Side-chain replacements in a minibinder against a response regulator

The surface our binder covers is mostly helical: a patch of alanine, valine and methionine, bordered by aspartates and a few arginines. It belongs to a response regulator transcription factor from Alphaproteobacteria.

Here is the target: MVTVLLVDDHPLFLDGFAAMLRHHRPDWRLRTATSGAAAVAMLADGERPDLAIIDIQLPDADGFDAARVIGQMAPLVSRVIISGREDGAARLRSRDCGASGFIAKAWSPERIVEALEAVLAGDAAFDPPAGALAGETITARQLEVLTLLADGHSNKAIERHMNIAPRTVRAHLTEIFHLLEADGRVQAILKARQLGLIG

And here is the starting design, an 80-residue minibinder that meets it with two helices: SMTLDELKELEAELMDEILTLLDQIMTLRRLKKRIEEEGGDGAGKEEIKEIEEEIEELTKKLVAVALARWRTNRKIREMQ

The predicted pose of the binder on its target:
């Protein structure tokens, strides 16, 4: 029996998340806490969920530090940060606080469940595995985006070329810039050439 | 007023206290369970009540320490 703890103080999100899980994974149990203090009290009561999903903005804590405290209290509980914004800085801080994943509230139910399943299986759910940057980390789709970017195509041209949504292009670019440790387009192209990912 | 280094030391001390309190609570919960399994219908009822009261007090203290740590963390972030 998989038990998931959701730490979030937004009532409509709590209700929507519960409905999503009942539909996609009725075999999972959901527990909720509306503050960092409530989550700590549940752990003190002996609860040990398999996964804790922690909102960045809690009424009594920064969600990243709440995740850090939960991890020290219960090291075997996997932690995922959830955010109302798709934010590279939040994704990086999620890794730094010891979480195994990052998800956005705006993601589709299928994408959220897939990410949670990956974390429960022992994988990270916010980046490709570390140390595999040269071709093994970057996906074929990301390499297509990177190649078009290096050829001078705008984001709109990339959308048309690949027949994908603007949001999908932005997500690829965010992941590419993160993987290359690049601040933007020009630096990403230069680093990609240095690494032999493109010509 | 506290320096950034003093705040970071306090943050670490508060984490250590959280873990100490958690260990005490878990120890008492294990003791309660053993008494419940051995005590039967009425023997040990007062001992269980005393343990429950202590767990409640330690839990209140643990929550208060966690809140203090998060306030300290917020102050550290504001100074950085």
């Amino acid at each position: 029996m998989v038990t998931v703890l959701l730490v979030d103080d937004h009532p409509l999100f709590l209700d929507g998340f519960a409905a999503m899980l009942r539909h996609h994974r009725p075999d999972w149990r959901l527990r909720t806490a509306t503050s960092g203090a409530a989550a700590v009290a549940m752990l003190a009561d002996g609860e040990r969920p398999d996964l804790a999903i922690i909102d960045i903005q809690l009424p009594d804590a920064d969600g990243f530090d709440a995740a850090r405290v939960i991890g020290q209290m219960a090291p075997l509980v996997s932690r995922v940060i959830i955010s109302g914004r798709e934010d590279g800085a939040a994704r990086l801080r999620s890794r730094d606080c010891g979480a195994s994943g990052f998800i956005a509230k705006a993601w589709s139910p299928e994408r959220i469940v897939e990410a949670l399943e990956a974390v429960l299986a022992g994988d990270a759910a916010f980046d490709p595995p570390a140390g595999a940057l040269a071709g093994e980390t970057i996906t074929a789709r990301q390499l297509e985006v990177l190649t078009l970017l290096a050829d001078g195509h705008s984001n709109k041209a990339i959308e048309r070329h690949m027949n994908i949504a603007p949001r999908t292009v932005r997500a690829h670019l965010t992941e590419i810039f993160h993987l290359l440790e690049a601040d933007g387009r020009v630096q990403a192209i230069l680093k990609a050439r240095q690494l032999g990912l493109i010509g | 007023s506290m320096t950034l280094d003093e705040l970071k030391e306090l943050e670490a001390e508060l984490m250590d206290e959280i873990l100490t309190l958690l260990d005490q609570i878990m120890t008492l919960r294990r003791l309660k369970k053993r008494i419940e399994e051995e005590g039967g219908d009425g023997a040990g009822k007062e001992e269980i009540k005393e343990i429950e009261e202590e767990i409640e007090e330690l839990t209140k203290k643990l929550v208060a320490v966690a809140l203090a740590r998060w306030r300290t963390n917020r102050k550290i972030r504001e100074m950085q």

Every structure and outcome here is computed, and none has been checked by experiment. We compare each candidate with the incumbent, the best design so far, and keep its replacements only if it takes over. Residues belong to the binder unless marked as the target's.

1. We begin with Met15Trp + Arg29Asn. Met15 rests against target Val69 and Gln72, while Arg29 forms a salt bridge with target Asp45. The pair is computed to be highly unfavorable. No reliable binding arrangement emerges; the bulky ring, the missing charge or both could be responsible.

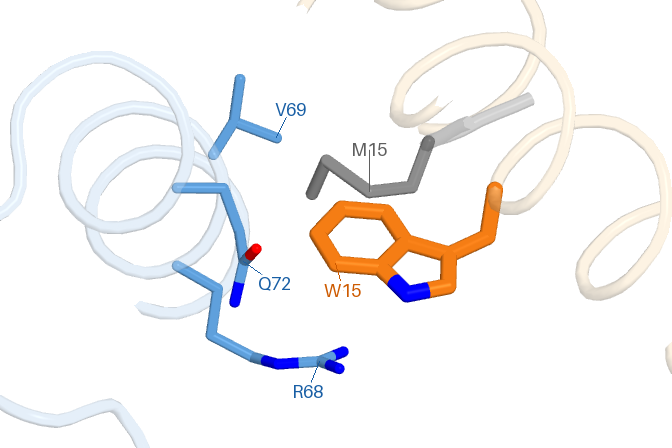
Met15Trp near target Arg68, Val69 and Gln72, with the old side chain gray, the new one orange and target residues blue. Only one of the repeated predictions is pictured each time, with dashes for its possible hydrogen bonds; a bond that most other predictions lack is treated as absent in the text.

2. Next is Thr59Phe + Trp70Arg. Thr59 grazes target Ala44, whereas Trp70 spreads across target Gly36, Ala37, Val40, Asp60, Ala61, Asp65, Ala66 and Val69, hydrogen-bonding to that Asp65. The modelled interface deteriorates sharply. The binder cannot be placed with confidence, and losing the broad aromatic contact is the likelier cause, though neither replacement is tested alone.

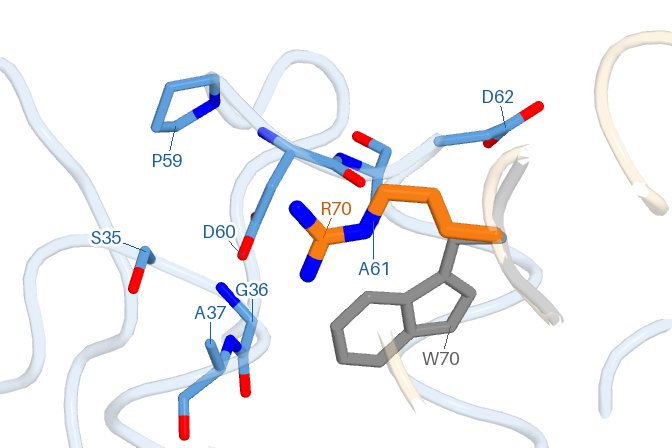
Trp70Arg, overlaid on the incumbent's pose, near target Gly36, Ala37, Asp60 and Asp62.

3. Asn73Arg changes a residue lying against target Asp65. This candidate is expected to be a much weaker binder. It finds no dependable position, so although a positive charge beside an aspartate sounds attractive, the long side chain may lack room or be repelled by target Arg68.

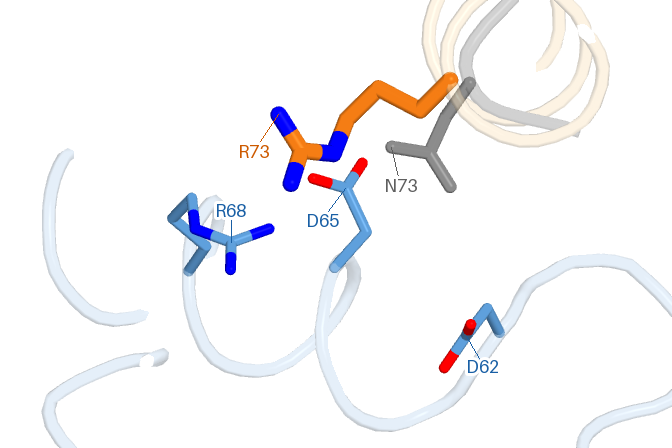
Asn73Arg, overlaid on the incumbent's pose, with target Asp62, Asp65 and Arg68.

4. Now take Leu67Met, where the leucine touches Asp60 in a target loop. The replacement is predicted to be very harmful. With the docking uncertain, no contacts explain why; perhaps flexible methionine cannot supply leucine's branched shape.

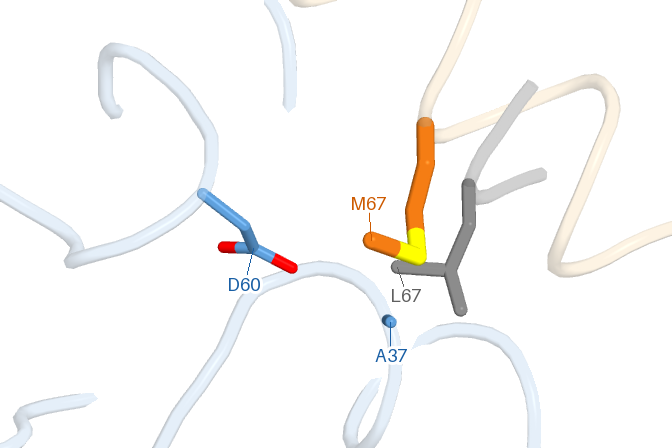
Leu67Met beside target Ala37 and Asp60.

5. Trp70Lys replaces the ring that reaches from target Gly36 across to target Val69. It is computed to be strongly unfavorable. No convincing complex forms, which suggests that a thin, charged chain cannot stand in for an aromatic face, even with aspartates nearby.

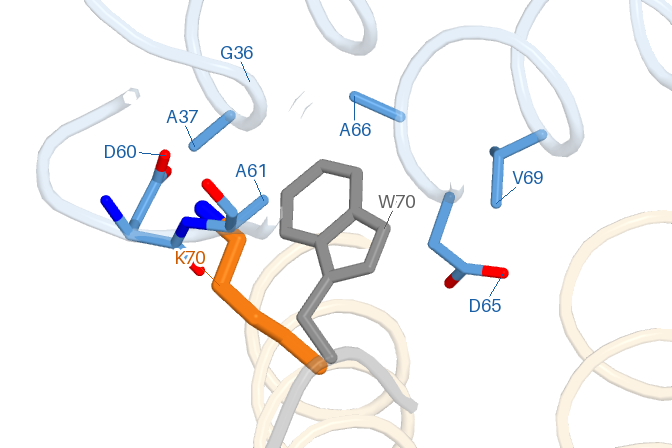
Trp70Lys, overlaid on the incumbent's pose, among target Gly36, Ala61, Asp65 and Val69.

6. Consider Arg69Tyr. The arginine makes a salt bridge with target Asp65 and touches target Val69, close to the positive target Arg68. The modelled interface improves greatly, and this candidate becomes the incumbent. Tyr69 keeps the valine contact, Arg77 now pairs with target Asp65, and the hydrogen bond from Trp70 shifts to that aspartate's backbone. Glu11 no longer sits near the same aspartate, and Val63 reaches target Ala37. Relief of charge repulsion plausibly accounts for the gain.

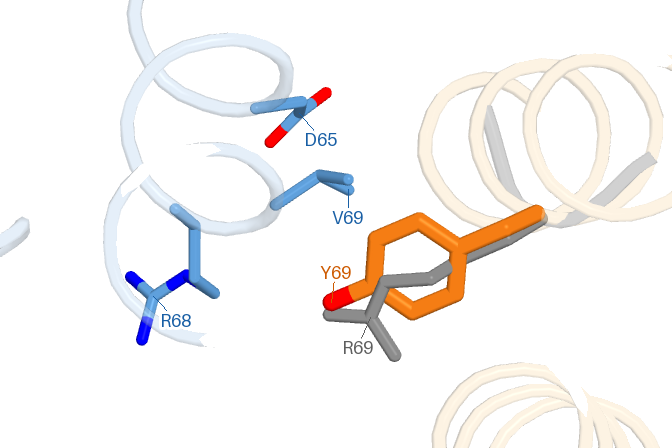
Arg69Tyr, with the old binder overlaid on the new pose, beside target Asp65, Arg68 and Val69.

7. With Tyr69 in place, we try Leu19Asn + Met79Ser. Leu19 leans on target Gln72, and Met79 only brushes target Thr168. The result is expected to be a weaker binder. Asn19 adds a hydrogen bond to that glutamine, while Ser79 has no lasting partner. Despite some new contacts elsewhere, Met15, Ile18 and Ile25 lose target Val69, Met73 and Ala44, respectively. The hydrogen bond probably cannot repay that lost nonpolar packing.

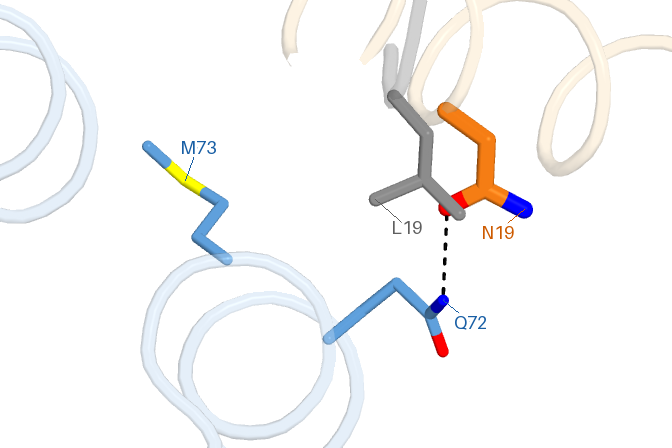
Leu19Asn with target Gln72 and Met73.

8. Leu22Ala shortens a side chain that meets target Met73. It is predicted to be very harmful. Ala22 scarcely reaches the methionine, and although Arg29, Thr59 and Leu62 gain contacts, Met15, Ile18 and Met26 each lose one. Bulk here seems to help seat the first helix.

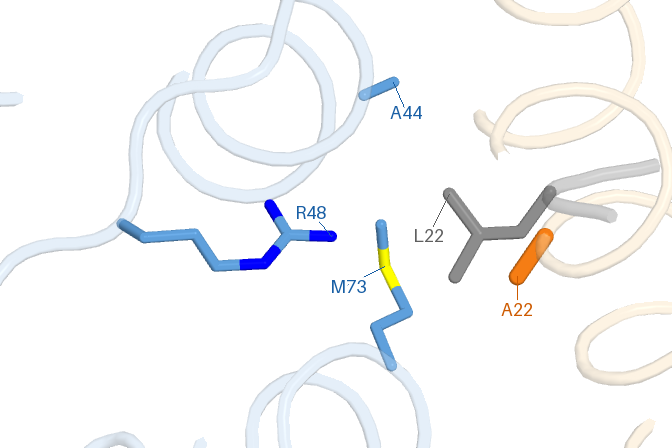
Leu22Ala facing target Ala44, Arg48 and Met73.

9. In Ala66Lys + Glu78Asp, the original alanine sits against target Val40, and the glutamate hydrogen-bonds to target Asn163. The modelled interface deteriorates severely, leaving no trustworthy placement. Lysine may crowd a tight nonpolar contact, or the shorter aspartate may miss its partner.

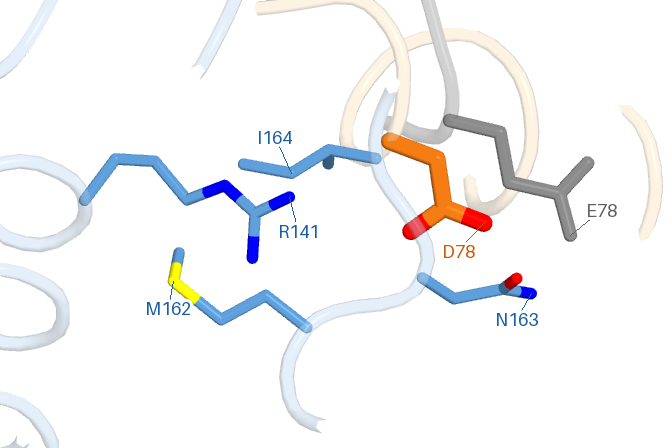
Glu78Asp, overlaid on the incumbent's pose, near target Arg141 and Asn163.

10. We turn to Arg77Thr + Gln80His. On the target, Arg77 touches Asp62, pairs with Asp65, lies near the like-charged Arg93 and makes a backbone hydrogen bond to Arg141. Gln80 makes one to target His172. Together the replacements are computed to be highly unfavorable. The binding geometry becomes uncertain, possibly because the target's acidic edge loses its counter-charge, though His80 may contribute.

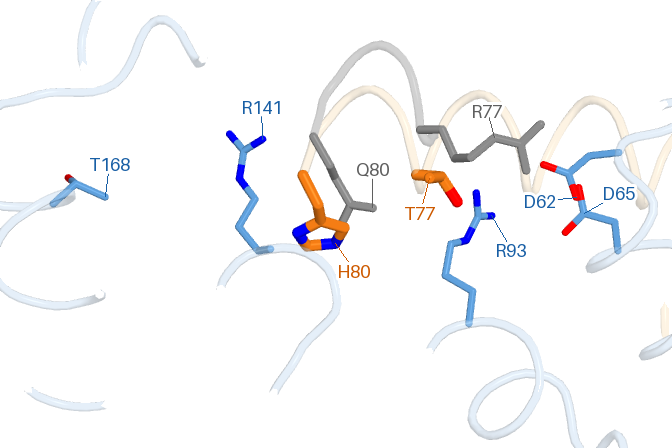
Arg77Thr + Gln80His with target Asp62, Asp65, Arg93 and Arg141.

11. Trp70Tyr exchanges the ring that covers the target's small residues and bonds to the backbone of target Asp65. A much weaker binder is expected. The prediction settles on no clear arrangement; one possibility is that tyrosine pushes its hydroxyl into a spot with no suitable partner.

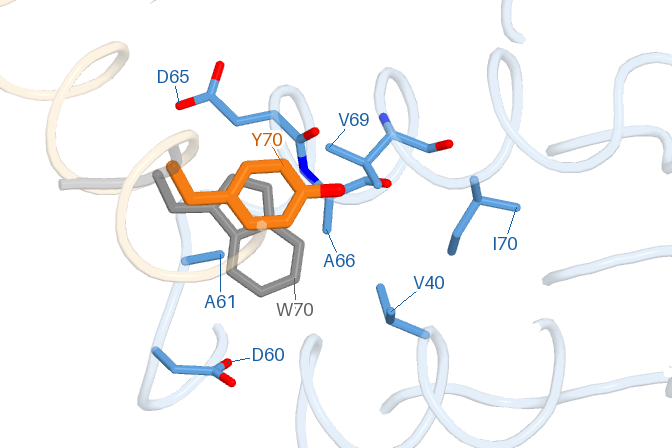
Trp70Tyr, overlaid on the incumbent's pose, among target Val40, Ala61, Asp65 and Ala66.

12. Then comes Arg29Lys + Leu62Phe. Arg29 pairs with target Asp45 and hydrogen-bonds to the backbone of target Ala44, while Leu62 contacts target Val40. The combination is predicted to be severely harmful. Without a credible complex we can only guess: lysine keeps the charge but may miss arginine's bonding geometry, and phenylalanine may be too large.

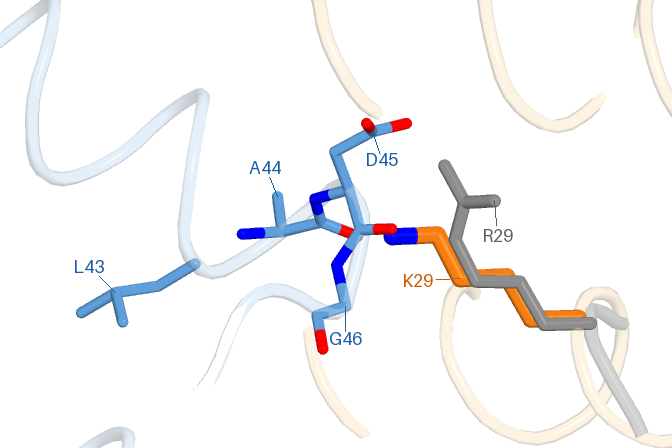
Arg29Lys, overlaid on the incumbent's pose, beside target Ala44 and Asp45.

13. Leu19Ile moves a branch in the side chain resting on target Gln72. The modelled interface deteriorates markedly. Ile19 hardly meets the glutamine, and Met15 and Ile18 again lose target Val69 and Met73. Both replacements at this position give up leucine's shape, which appears to support its neighbors' packing.

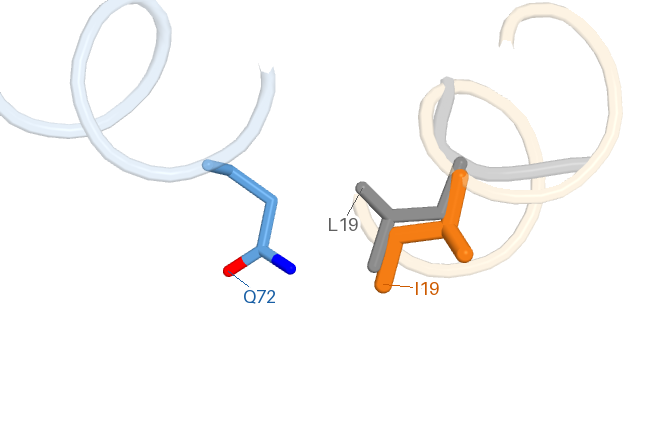
Leu19Ile, with the old binder overlaid on the new pose, at target Gln72.

14. Trp70Phe returns to the tryptophan, with its wide footprint and its bond to the backbone of target Asp65. This replacement is computed to be favorable and joins Tyr69 in the incumbent. Phe70 covers target Gly36, Ala61, Asp65 and Ala66 without the hydrogen bond. Leu67 takes over target Ala37 from Val63, and Ile25 leaves target Ala44. A compact, wholly nonpolar ring may simply fit better, consistent with the tyrosine result.

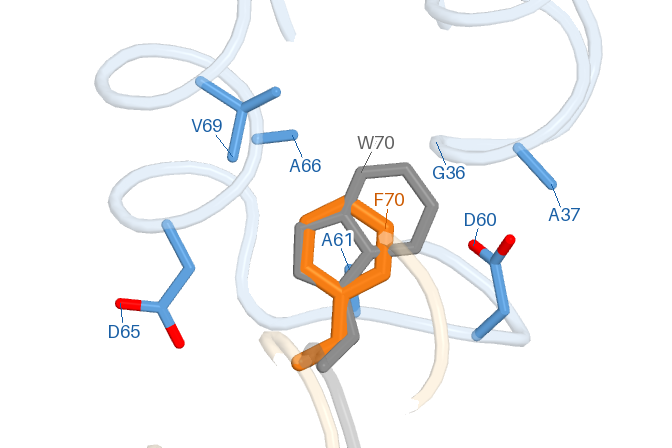
Trp70Phe among target Gly36, Ala61, Asp65 and Ala66.

15. Leu67Tyr alters a leucine that now touches both Ala37 and Asp60 of the target. The candidate is expected to be a far weaker binder. Its position is unresolved, as with methionine, suggesting that this site prefers a compact, branched side chain to a longer one.

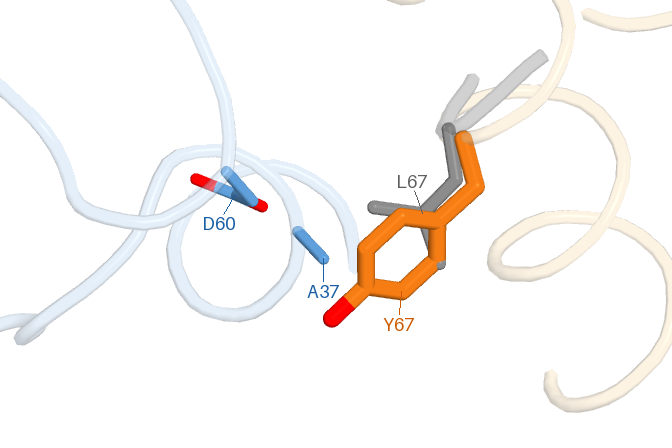
Leu67Tyr beside target Ala37 and Asp60.

16. In Leu22Phe + Asn73Ala, the leucine contacts target Met73 and the asparagine target Asp65. The pair is predicted to be helpful, and both are kept. Phe22 spans target Leu43, Ala44, Arg48 and Met73, Ala73 still touches the aspartate, and Ile25 regains target Ala44. Broader packing at 22 and less crowding at 73 would both fit the earlier candidates, but we cannot divide the credit.

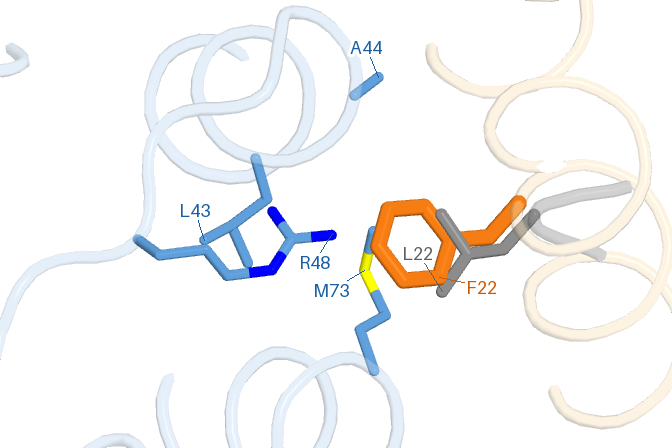
Leu22Phe against target Leu43, Ala44, Arg48 and Met73.

The best design overall therefore carries Leu22Phe + Arg69Tyr + Trp70Phe + Asn73Ala. It is confidently placed and is expected to be a much stronger binder than the start.

Its sequence is: SMTLDELKELEAELMDEILTLFDQIMTLRRLKKRIEEEGGDGAGKEEIKEIEEEIEELTKKLVAVALAYFRTARKIREMQ

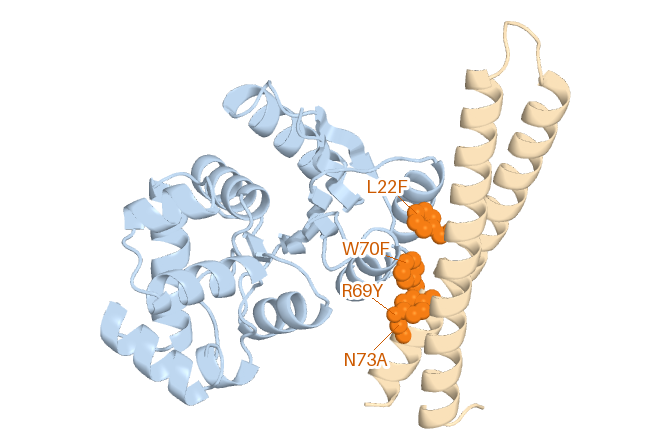
The final complex, with the target pale blue, the binder pale orange and side chains that differ from the start as orange spheres.

So what does this target want? Along the first helix, the predictions favor a nonpolar face: Met15, Ile18, Leu19 and Phe22, over the target's Val69, Gln72, Met73 and Ala44. Along the second, they favor leucine at 67, neutral tyrosine at 69 and phenylalanine at 70. Paired replacements point more tentatively to small residues at 66 and 73, and to arginines at 29 and 77 facing the target's aspartates. The predictions argue against shrinking position 22, reshaping the leucines at 19 and 67, putting a charge or hydroxyl at 70, and placing arginine at 69 or 73, near the target's own Arg68.